Mutating an antibody against a bacterial DUF3303 domain-containing protein

The target was a bacterial DUF3303 domain-containing protein, with this sequence: MYFMNICTWSPEDEKEVEKRRANWKWPKGVNVICEFIDLQGCRAINVIEADASGLIASRKSWIDVMLFETFPVHPFGASKDLLKK

The starting antibody Fv had these heavy (HC) and light (LC) chains, each numbered sequentially: VH: EVQLVESGGGLVQPGGSLRLSCAASGFTFSDKDMNWVRQAPGKGLEWVGEIRNKANSYTTHYAESVKGRFTISRDDSKNSLYLQMNSLKTEDTAVYYCARVKGPSTPFYPAGYIFDPWGQGTTVTVSS VL: DIVMTQTPLSLSVTPGQPASISCKSSQSLEDEDLYLHLNWVLQKPGQSPQRLIYEGSYLASGVPDRFSGSGSGTDFTLKISRVEAEDVGVYYCMQGLSLPTFGQGTKLEIK

Here is the predicted structure of the unmutated complex.
């Protein structure tokens, strides 16, 4: 399942987030579709393919600095994939 | 630089009252949950209470040992946290620290209790 | 209230040797979303407390990698692989699952 994550942090944590992201790796089982930073600062946006355990694992080290808004998404024009079961 | 500076400590008699202040700088004060933690002489750390941020409606909670005697408040326009201590007891003798909860806090995603930074502390002595 | 119990209450360690501090909680600190509400705090002599480890095992910014945290459920451990003079102080575990409570503290000294 695909999830969009909107990640926000406080301005005083900007340098800490940048340093930590440079050395951080996504957990096993998480397929990163895209990852962007907000050029105005204090926000990152990603789309990942993961299950619930992969989603939780990707957040754990960031709980001291980040707020997460997460919702399910699917590629536009590919709804037929959701009907395949 | 994120800083917290406590003031208002002093010597007070049992049954007396005292008001502590904590001045904050280097961050958006209204976005952060704030806490008081104390340390009696030669003893460990003891949580006193919290006041949550504006988004969480300034909700307060207290340790049982101070409930009904202590009141936490804040003035976001002055970047200040307060602890009003009434009916003071000798066991309230301690260094009082203010502490910021790191990270954002909202009603749907409340911050935990990861304290960073702590202030330098202010000393309260309750004795005859 | 969740009771936090630390052992030992005091350690005296030769520089360069390892140190280990145990913390036990009266109930599990894992929530239903698998977050672990266990923090370690250090108070160096004459200083305010400072955060050391969050989520049981993640080092705060600026903490050397000779520090590590581990454990789950009710049993937690802080380790220092090679103690240095700057590591002197009192180490507290703290739970944040409910209203916060601290362990008694463990004083680390250099021989």
């Amino acid at each position: 399942m695909y999830f969009m994550n909107i990640c926000t942090w406080s301005p005083e944590d900007e340098k800490e987030v940048e340093k930590r992201r440079a050395n951080w790796k996504w957990p096993k089982g998480v397929n990163v579709i895209c990852e962007f930073i907000d050029l105005q600062g204090c926000r990152a946006i990603n789309v990942i393919e993961a299950d619930a355990s992969g989603l939780i694992a990707s957040r754990k080290s960031w709980i001291d600095v980040m707020l997460f808004e997460t919702f399910p998404v699917h590629p536009f024009g590919a709804s037929k994939d959701l009907l395949k079961k | 630089e994120v800083q917290l500076v406590e003031s208002g400590g002093g010597l007070v008699q049992p049954g007396g009252s005292l008001r502590l202040s904590c001045a904050a700088s280097g961050f958006t004060f209204s976005d952060k949950d704030m806490n008081w933690v104390r340390q009696a002489p030669g003893k460990g750390l003891e949580w006193v209470g919290e006041i949550r941020n504006k988004a969480n409606s300034y909700t307060t909670h207290y340790a049982e040992s101070v409930k009904g005697r202590f009141t936490i408040s804040r003035d976001d326009s002055k970047n200040s946290l307060y602890l009003q201590m009434n009916s003071l007891k000798t066991e309230d003798t301690a260094v009082y620290y203010c502490a910021r909860v790191k990270g954002p806090s909202t009603p749907f995603y409340p911050a935990g209790y990861i304290f960073d930074p702590w202030g330098q502390g202010t000393t309260v002595t309750v004795s005859s | 209230d969740i009771v936090m119990t630390q052992t030992p209450l005091s350690l005296s360690v030769t520089p360069g040797q390892p140190a280990s501090i145990s913390c036990k909680s009266s109930q599990s600190l894992e929530d239903e979303d698998l977050y672990l509400h266990l923090n370690w705090v250090l108070q160096k002599p004459g200083q305010s407390p400072q955060r050391l480890i969050y989520e049981g095992s993640y080092l705060a910014s600026g903490v050397p990698d000779r520090f590590s945290g581990s454990g789950s459920g009710t049993d937690f451990t802080l380790k220092i692989s090679r103690v240095e003079a700057e590591d002197v102080g009192v180490y507290y575990c703290m739970q944040g699952l409910s209203l916060p409570t601290f362990g008694q503290g463990t004083k680390l000294e250099i021989k």

All structures and binding outcomes here were predicted by modeling, not measured.

In trial 1, HC p.Lys32Val was predicted to be neutral. The CDR-H1 lysine had hydrogen-bonded to target Ser10 and formed a salt bridge with target Glu12, whereas valine made no lasting contact. Gains elsewhere, including a hydrogen bond from HC Lys102 to the backbone of target Asp64, may have compensated. The starting design remained the current lead.

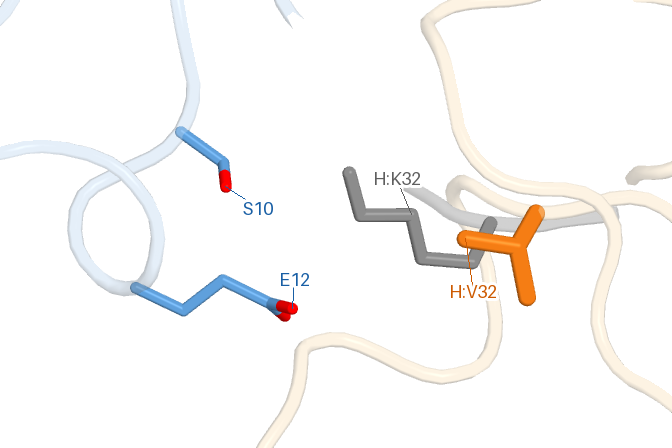
HC p.Lys32Val beside target Ser10 and Glu12, with the old side chain gray, the new one orange and target residues blue. These views use one predicted model apiece and draw its polar contacts as dashes; the discussion ignores those that don't recur across predictions.

Trial 2, HC p.Pro104Asn, was computed to be unfavorable. This CDR-H3 proline had rested against target Met66 and Leu67. The variant could not be placed reliably, but a flexible, polar residue plausibly suited that nonpolar patch less well than a rigid ring.

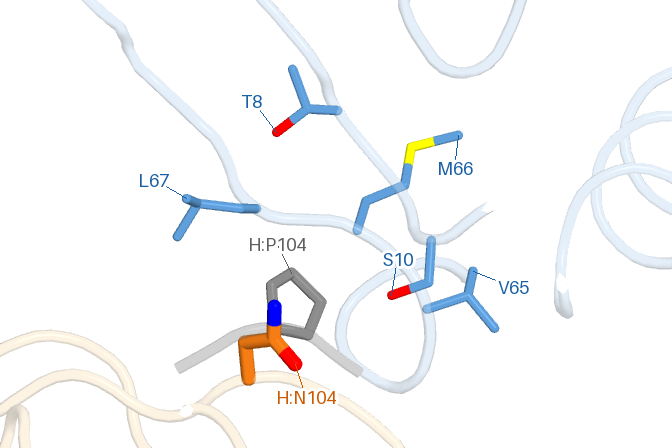
HC p.Pro104Asn near target Val65, Met66 and Leu67.

HC p.Lys102Arg, in trial 3, was predicted to be neutral and was not kept. The CDR-H3 lysine had formed salt bridges with target Asp13 and Glu16. Arginine retained the Asp13 bridge, lost the one to Glu16 and lay near the like charge of target Arg20, so its larger cationic group apparently brought no net advantage.

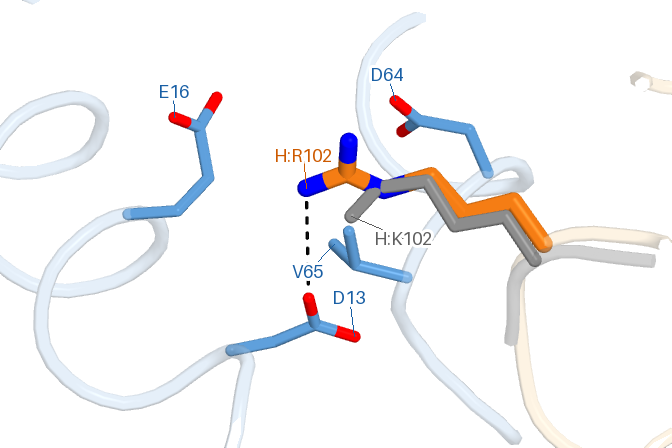
HC p.Lys102Arg among target Asp13, Glu16, Asp64 and Val65.

Trial 4 combined HC p.Phe27Lys with LC p.Glu55Phe, and the pair was predicted to be deleterious. HC Phe27 in CDR-H1 had lain against target Glu12, and LC Glu55 in CDR-L2 against target Ile63. No dependable structure emerged, and the effects of the mutations could not be separated.

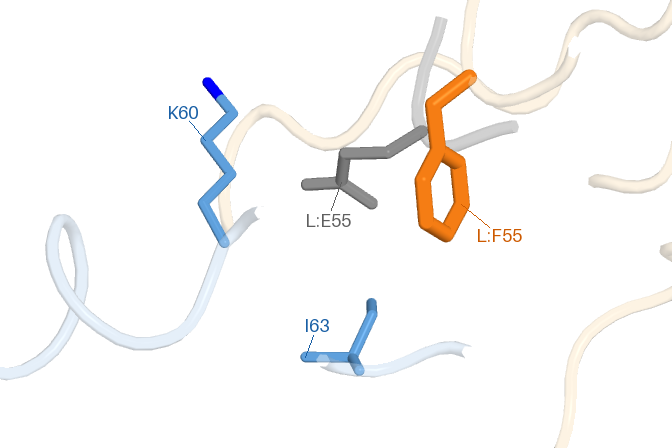
LC p.Glu55Phe beside target Lys60 and Ile63.

In trial 5, HC p.Phe27Asp was computed to be unfavorable. Aspartate replaced the ring next to target Glu12 with a short, acidic side chain. Lost packing or charge repulsion could have been responsible, although the new contacts were too uncertain to tell.

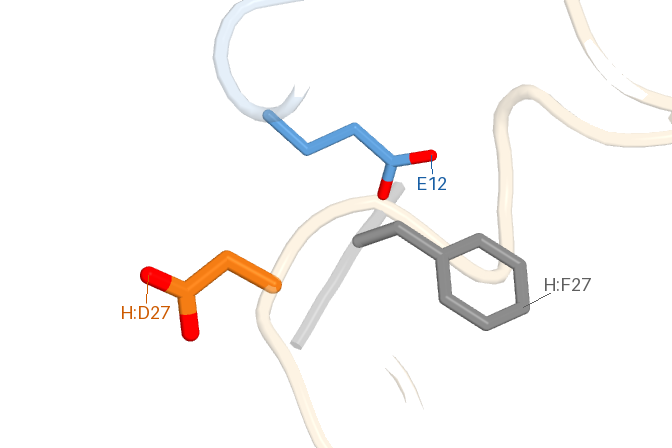
HC p.Phe27Asp next to target Glu12.

Trial 6 introduced LC p.Leu34Gly, which was predicted to be beneficial. This CDR-L1 position hydrogen-bonded to target Lys60 through its backbone, so the bond survived removal of the side chain. LC Tyr35 gained packing against target Ile56, and LC Tyr54 against target Ile63, suggesting that glycine's flexibility let the light chain settle more snugly. The variant became the current lead.

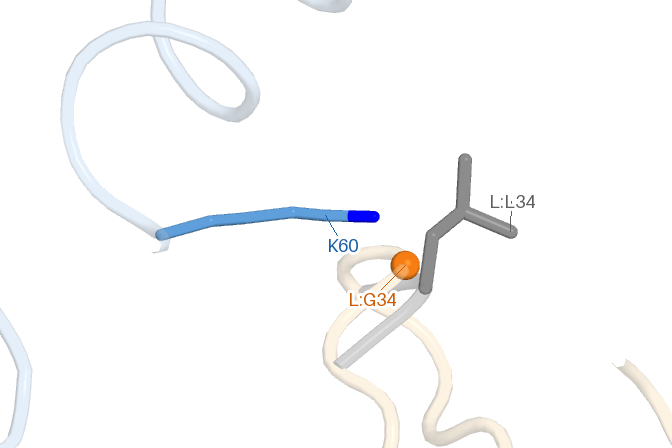
LC p.Leu34Gly next to target Lys60.

HC p.Tyr109Gln, in trial 7, was computed to be strongly favorable. The CDR-H3 tyrosine had simply packed against target Leu67 and Phe68. Glutamine still touched Leu67 and added hydrogen bonds to the backbone of target Met66 and Phe68. An amide can both donate and accept hydrogen bonds, which probably made it a good match for the exposed main chain along this strand. The mutation joined LC p.Leu34Gly in the current lead.

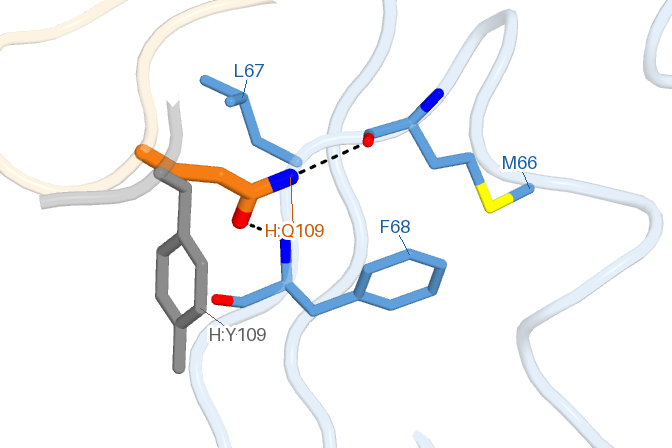
HC p.Tyr109Gln alongside target Met66, Leu67 and Phe68.

In trial 8, LC p.Tyr54Arg was predicted to be deleterious. This framework tyrosine had hydrogen-bonded to target Arg20, Asp64 and the Ser61 backbone, while packing against Ser61, Ile63 and Asp64. Arginine formed a salt bridge with target Asp64, but LC Arg51 lost its own bridge to that residue. The new side chain also sat near target Arg20 and gave up the packing on Ser61 and Ile63, costs that seemingly outweighed its gains.

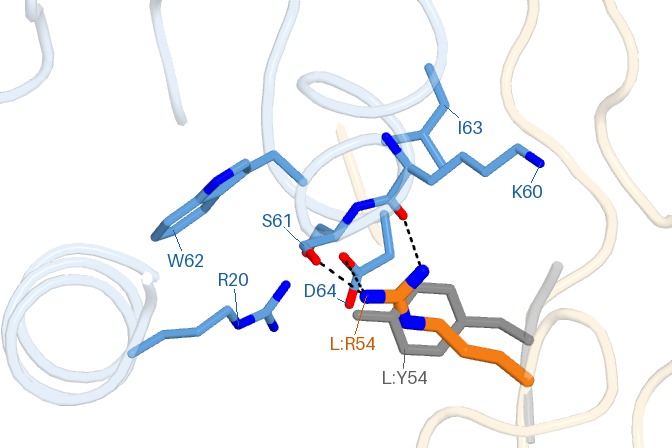
LC p.Tyr54Arg among target Arg20, Lys60, Ser61, Ile63 and Asp64.

Trial 9, HC p.Ile114Asn, was computed to be highly unfavorable. The CDR-H3 isoleucine had pressed against target Asp64, while asparagine held no stable contact. Asp64 also lost its hydrogen bonds with the HC Gly103 backbone and LC Tyr54, and its packing with HC Lys102. The hydrophobic side chain therefore appeared to brace a whole network.

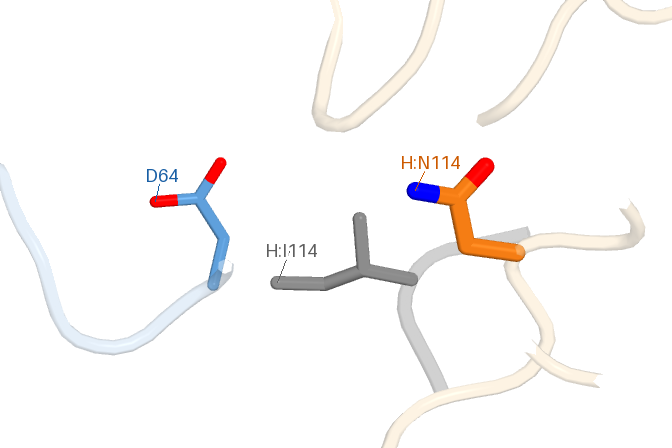
HC p.Ile114Asn next to target Asp64.

Trial 10 paired HC p.Phe108Leu with HC p.Ile114Asn and was predicted to be severely deleterious. In CDR-H3, Phe108 had only grazed target Phe68, and the variant's own contacts could not be established. HC p.Ile114Asn had produced a large predicted loss alone, and the leucine evidently did not rescue it.

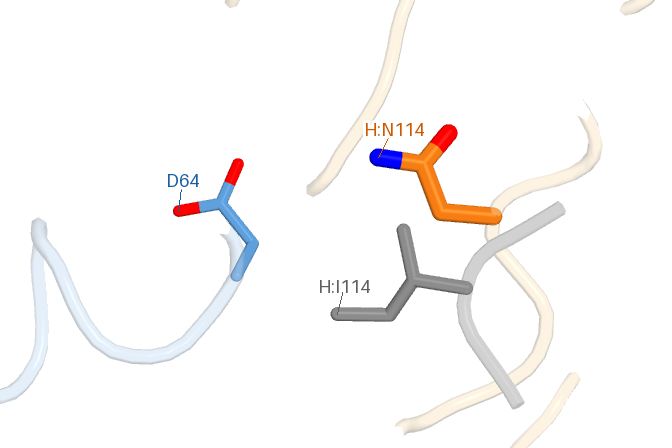
HC p.Ile114Asn in the double mutant, with target Asp64.

Together, HC p.Lys32Tyr and HC p.Thr106Ile were computed to be strongly unfavorable in trial 11. The lysine had engaged target Ser10 and Glu12, and the CDR-H3 threonine had leaned on target Leu67. Bulkier side chains may have crowded these sites, but the modeled arrangement was unreliable and neither mutation was tested alone.

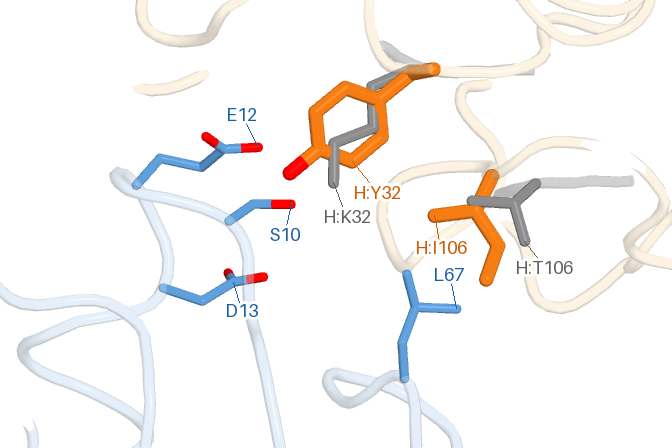
HC p.Lys32Tyr and HC p.Thr106Ile overlaid on the current lead's pose, with target Ser10, Glu12, Asp13 and Leu67.

In trial 12, LC p.Tyr35Trp was predicted to be deleterious. The CDR-L1 tyrosine had lain across target Ile56, Arg59, Lys60 and Ile63 on a helix. Tryptophan lost Ile56, and LC Glu55 lost its contacts with target Lys60 and Ile63, suggesting that the larger ring fitted awkwardly.

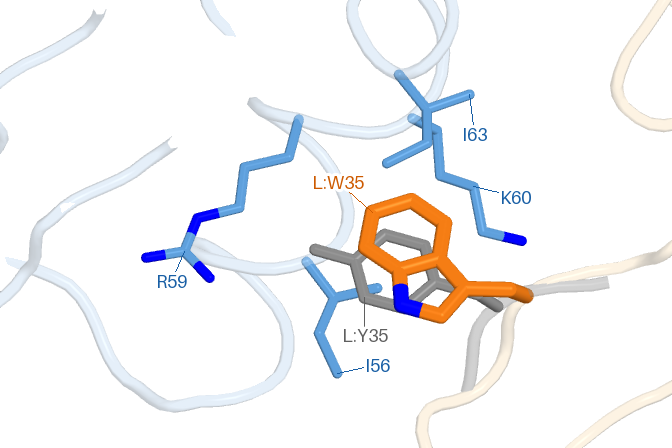
LC p.Tyr35Trp against target Ile56, Arg59, Lys60 and Ile63.

Trial 13, HC p.Lys32Asp plus LC p.Tyr54Asn, was computed to be highly unfavorable. Aspartate reversed the charge facing target Glu12, and asparagine was probably too short to reproduce tyrosine's bonds to target Arg20, Ser61 and Asp64. Without a trustworthy structure, both explanations remained tentative.

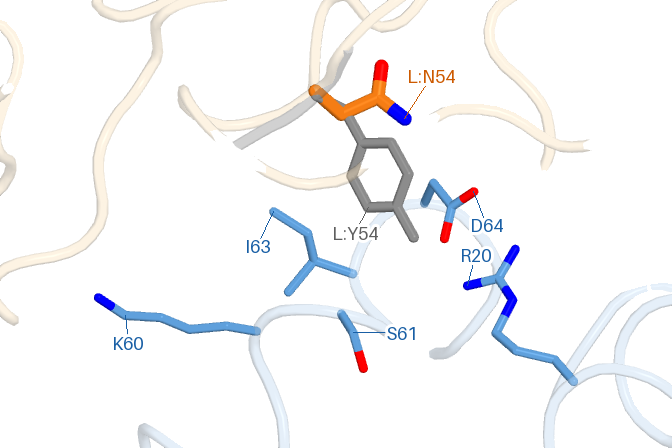
LC p.Tyr54Asn overlaid on the current lead's pose, with target Arg20, Lys60, Ser61, Ile63 and Asp64.

HC p.Lys32His, in trial 14, was predicted to be deleterious. Histidine gave up the bonds to target Ser10 and Glu12, and HC Val2 and Phe27 also lost touch with Glu12. Valine had shed these same contacts in the starting design with no predicted penalty, so their loss alone did not explain the result.

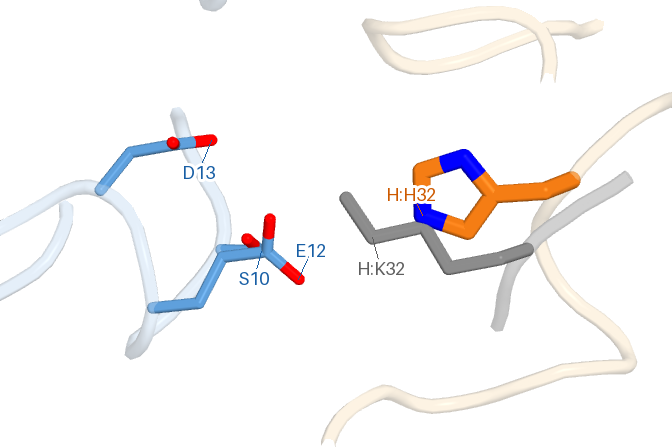
HC p.Lys32His beside target Ser10, Glu12 and Asp13.

In trial 15, the combination of HC p.Gln109Phe and LC p.Ser61Lys was computed to be strongly unfavorable. Phenylalanine still packed against target Leu67 but could not hydrogen-bond to the target backbone. The CDR-L2 lysine touched target Glu16, as serine had. In light of trial 7, the missing amide was the likelier cause, though the lysine may have contributed.

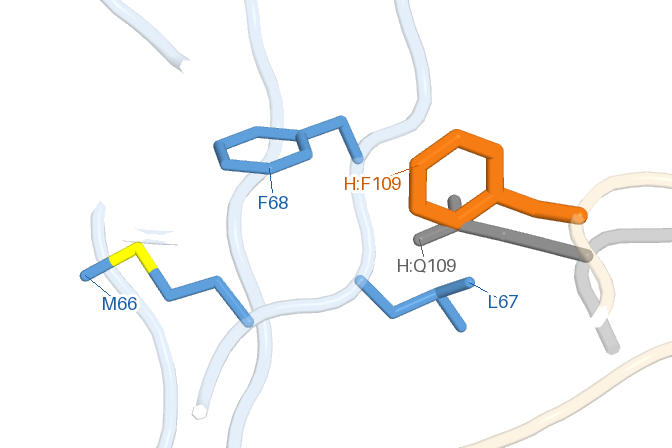
HC p.Gln109Phe alongside target Met66, Leu67 and Phe68.

Trial 16 joined HC p.Gly112Pro with LC p.Tyr35Phe and was predicted to be beneficial. Proline reached target Ile63, where glycine had made no lasting contact, and may also have stiffened CDR-H3. Phenylalanine kept tyrosine's contacts with the helix, implying that they did not need the hydroxyl. HC Lys102 lost its packing against target Asp64. Neither mutation could be credited separately, and both entered the current lead.

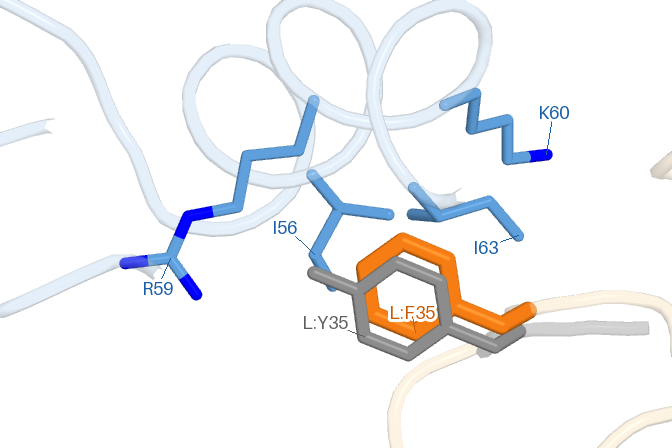
LC p.Tyr35Phe against target Ile56, Arg59, Lys60 and Ile63.

The best design carried HC p.Tyr109Gln, HC p.Gly112Pro, LC p.Leu34Gly and LC p.Tyr35Phe. It was computed to be far more favorable than the start, and its interface was modeled with confidence. Its sequence was: VH: EVQLVESGGGLVQPGGSLRLSCAASGFTFSDKDMNWVRQAPGKGLEWVGEIRNKANSYTTHYAESVKGRFTISRDDSKNSLYLQMNSLKTEDTAVYYCARVKGPSTPFQPAPYIFDPWGQGTTVTVSS VL: DIVMTQTPLSLSVTPGQPASISCKSSQSLEDEDGFLHLNWVLQKPGQSPQRLIYEGSYLASGVPDRFSGSGSGTDFTLKISRVEAEDVGVYYCMQGLSLPTFGQGTKLEIK

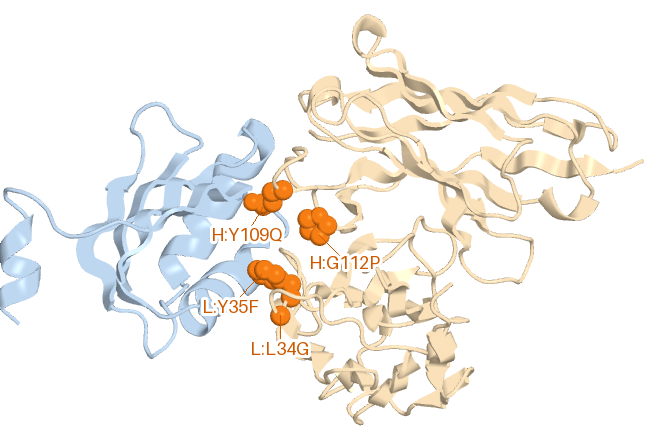
The whole final complex, with the target pale blue, the antibody pale orange and side chains that differ from the start as orange spheres.

Overall, the predictions favored an amide at HC 109 to bond with the backbone of target Met66 and Phe68, with HC Pro104 resting on target Leu67. Around target Ile63 and Asp64, they favored hydrophobic HC Ile114 and the ring and hydroxyl of LC Tyr54. Along the target helix, they preferred glycine at LC 34 and, as a pair, phenylalanine at LC 35 and proline at HC 112. Basic HC Lys32, Arg100 and Lys102 and LC Arg51 met the target's acidic residues, although valine at HC 32 and arginine at HC 102 were tolerated. The predictions argued against an aromatic ring at HC 109, asparagine at HC 104 or 114, aspartate at HC 27, histidine at HC 32, tryptophan at LC 35, and arginine at LC 54 beside target Arg20.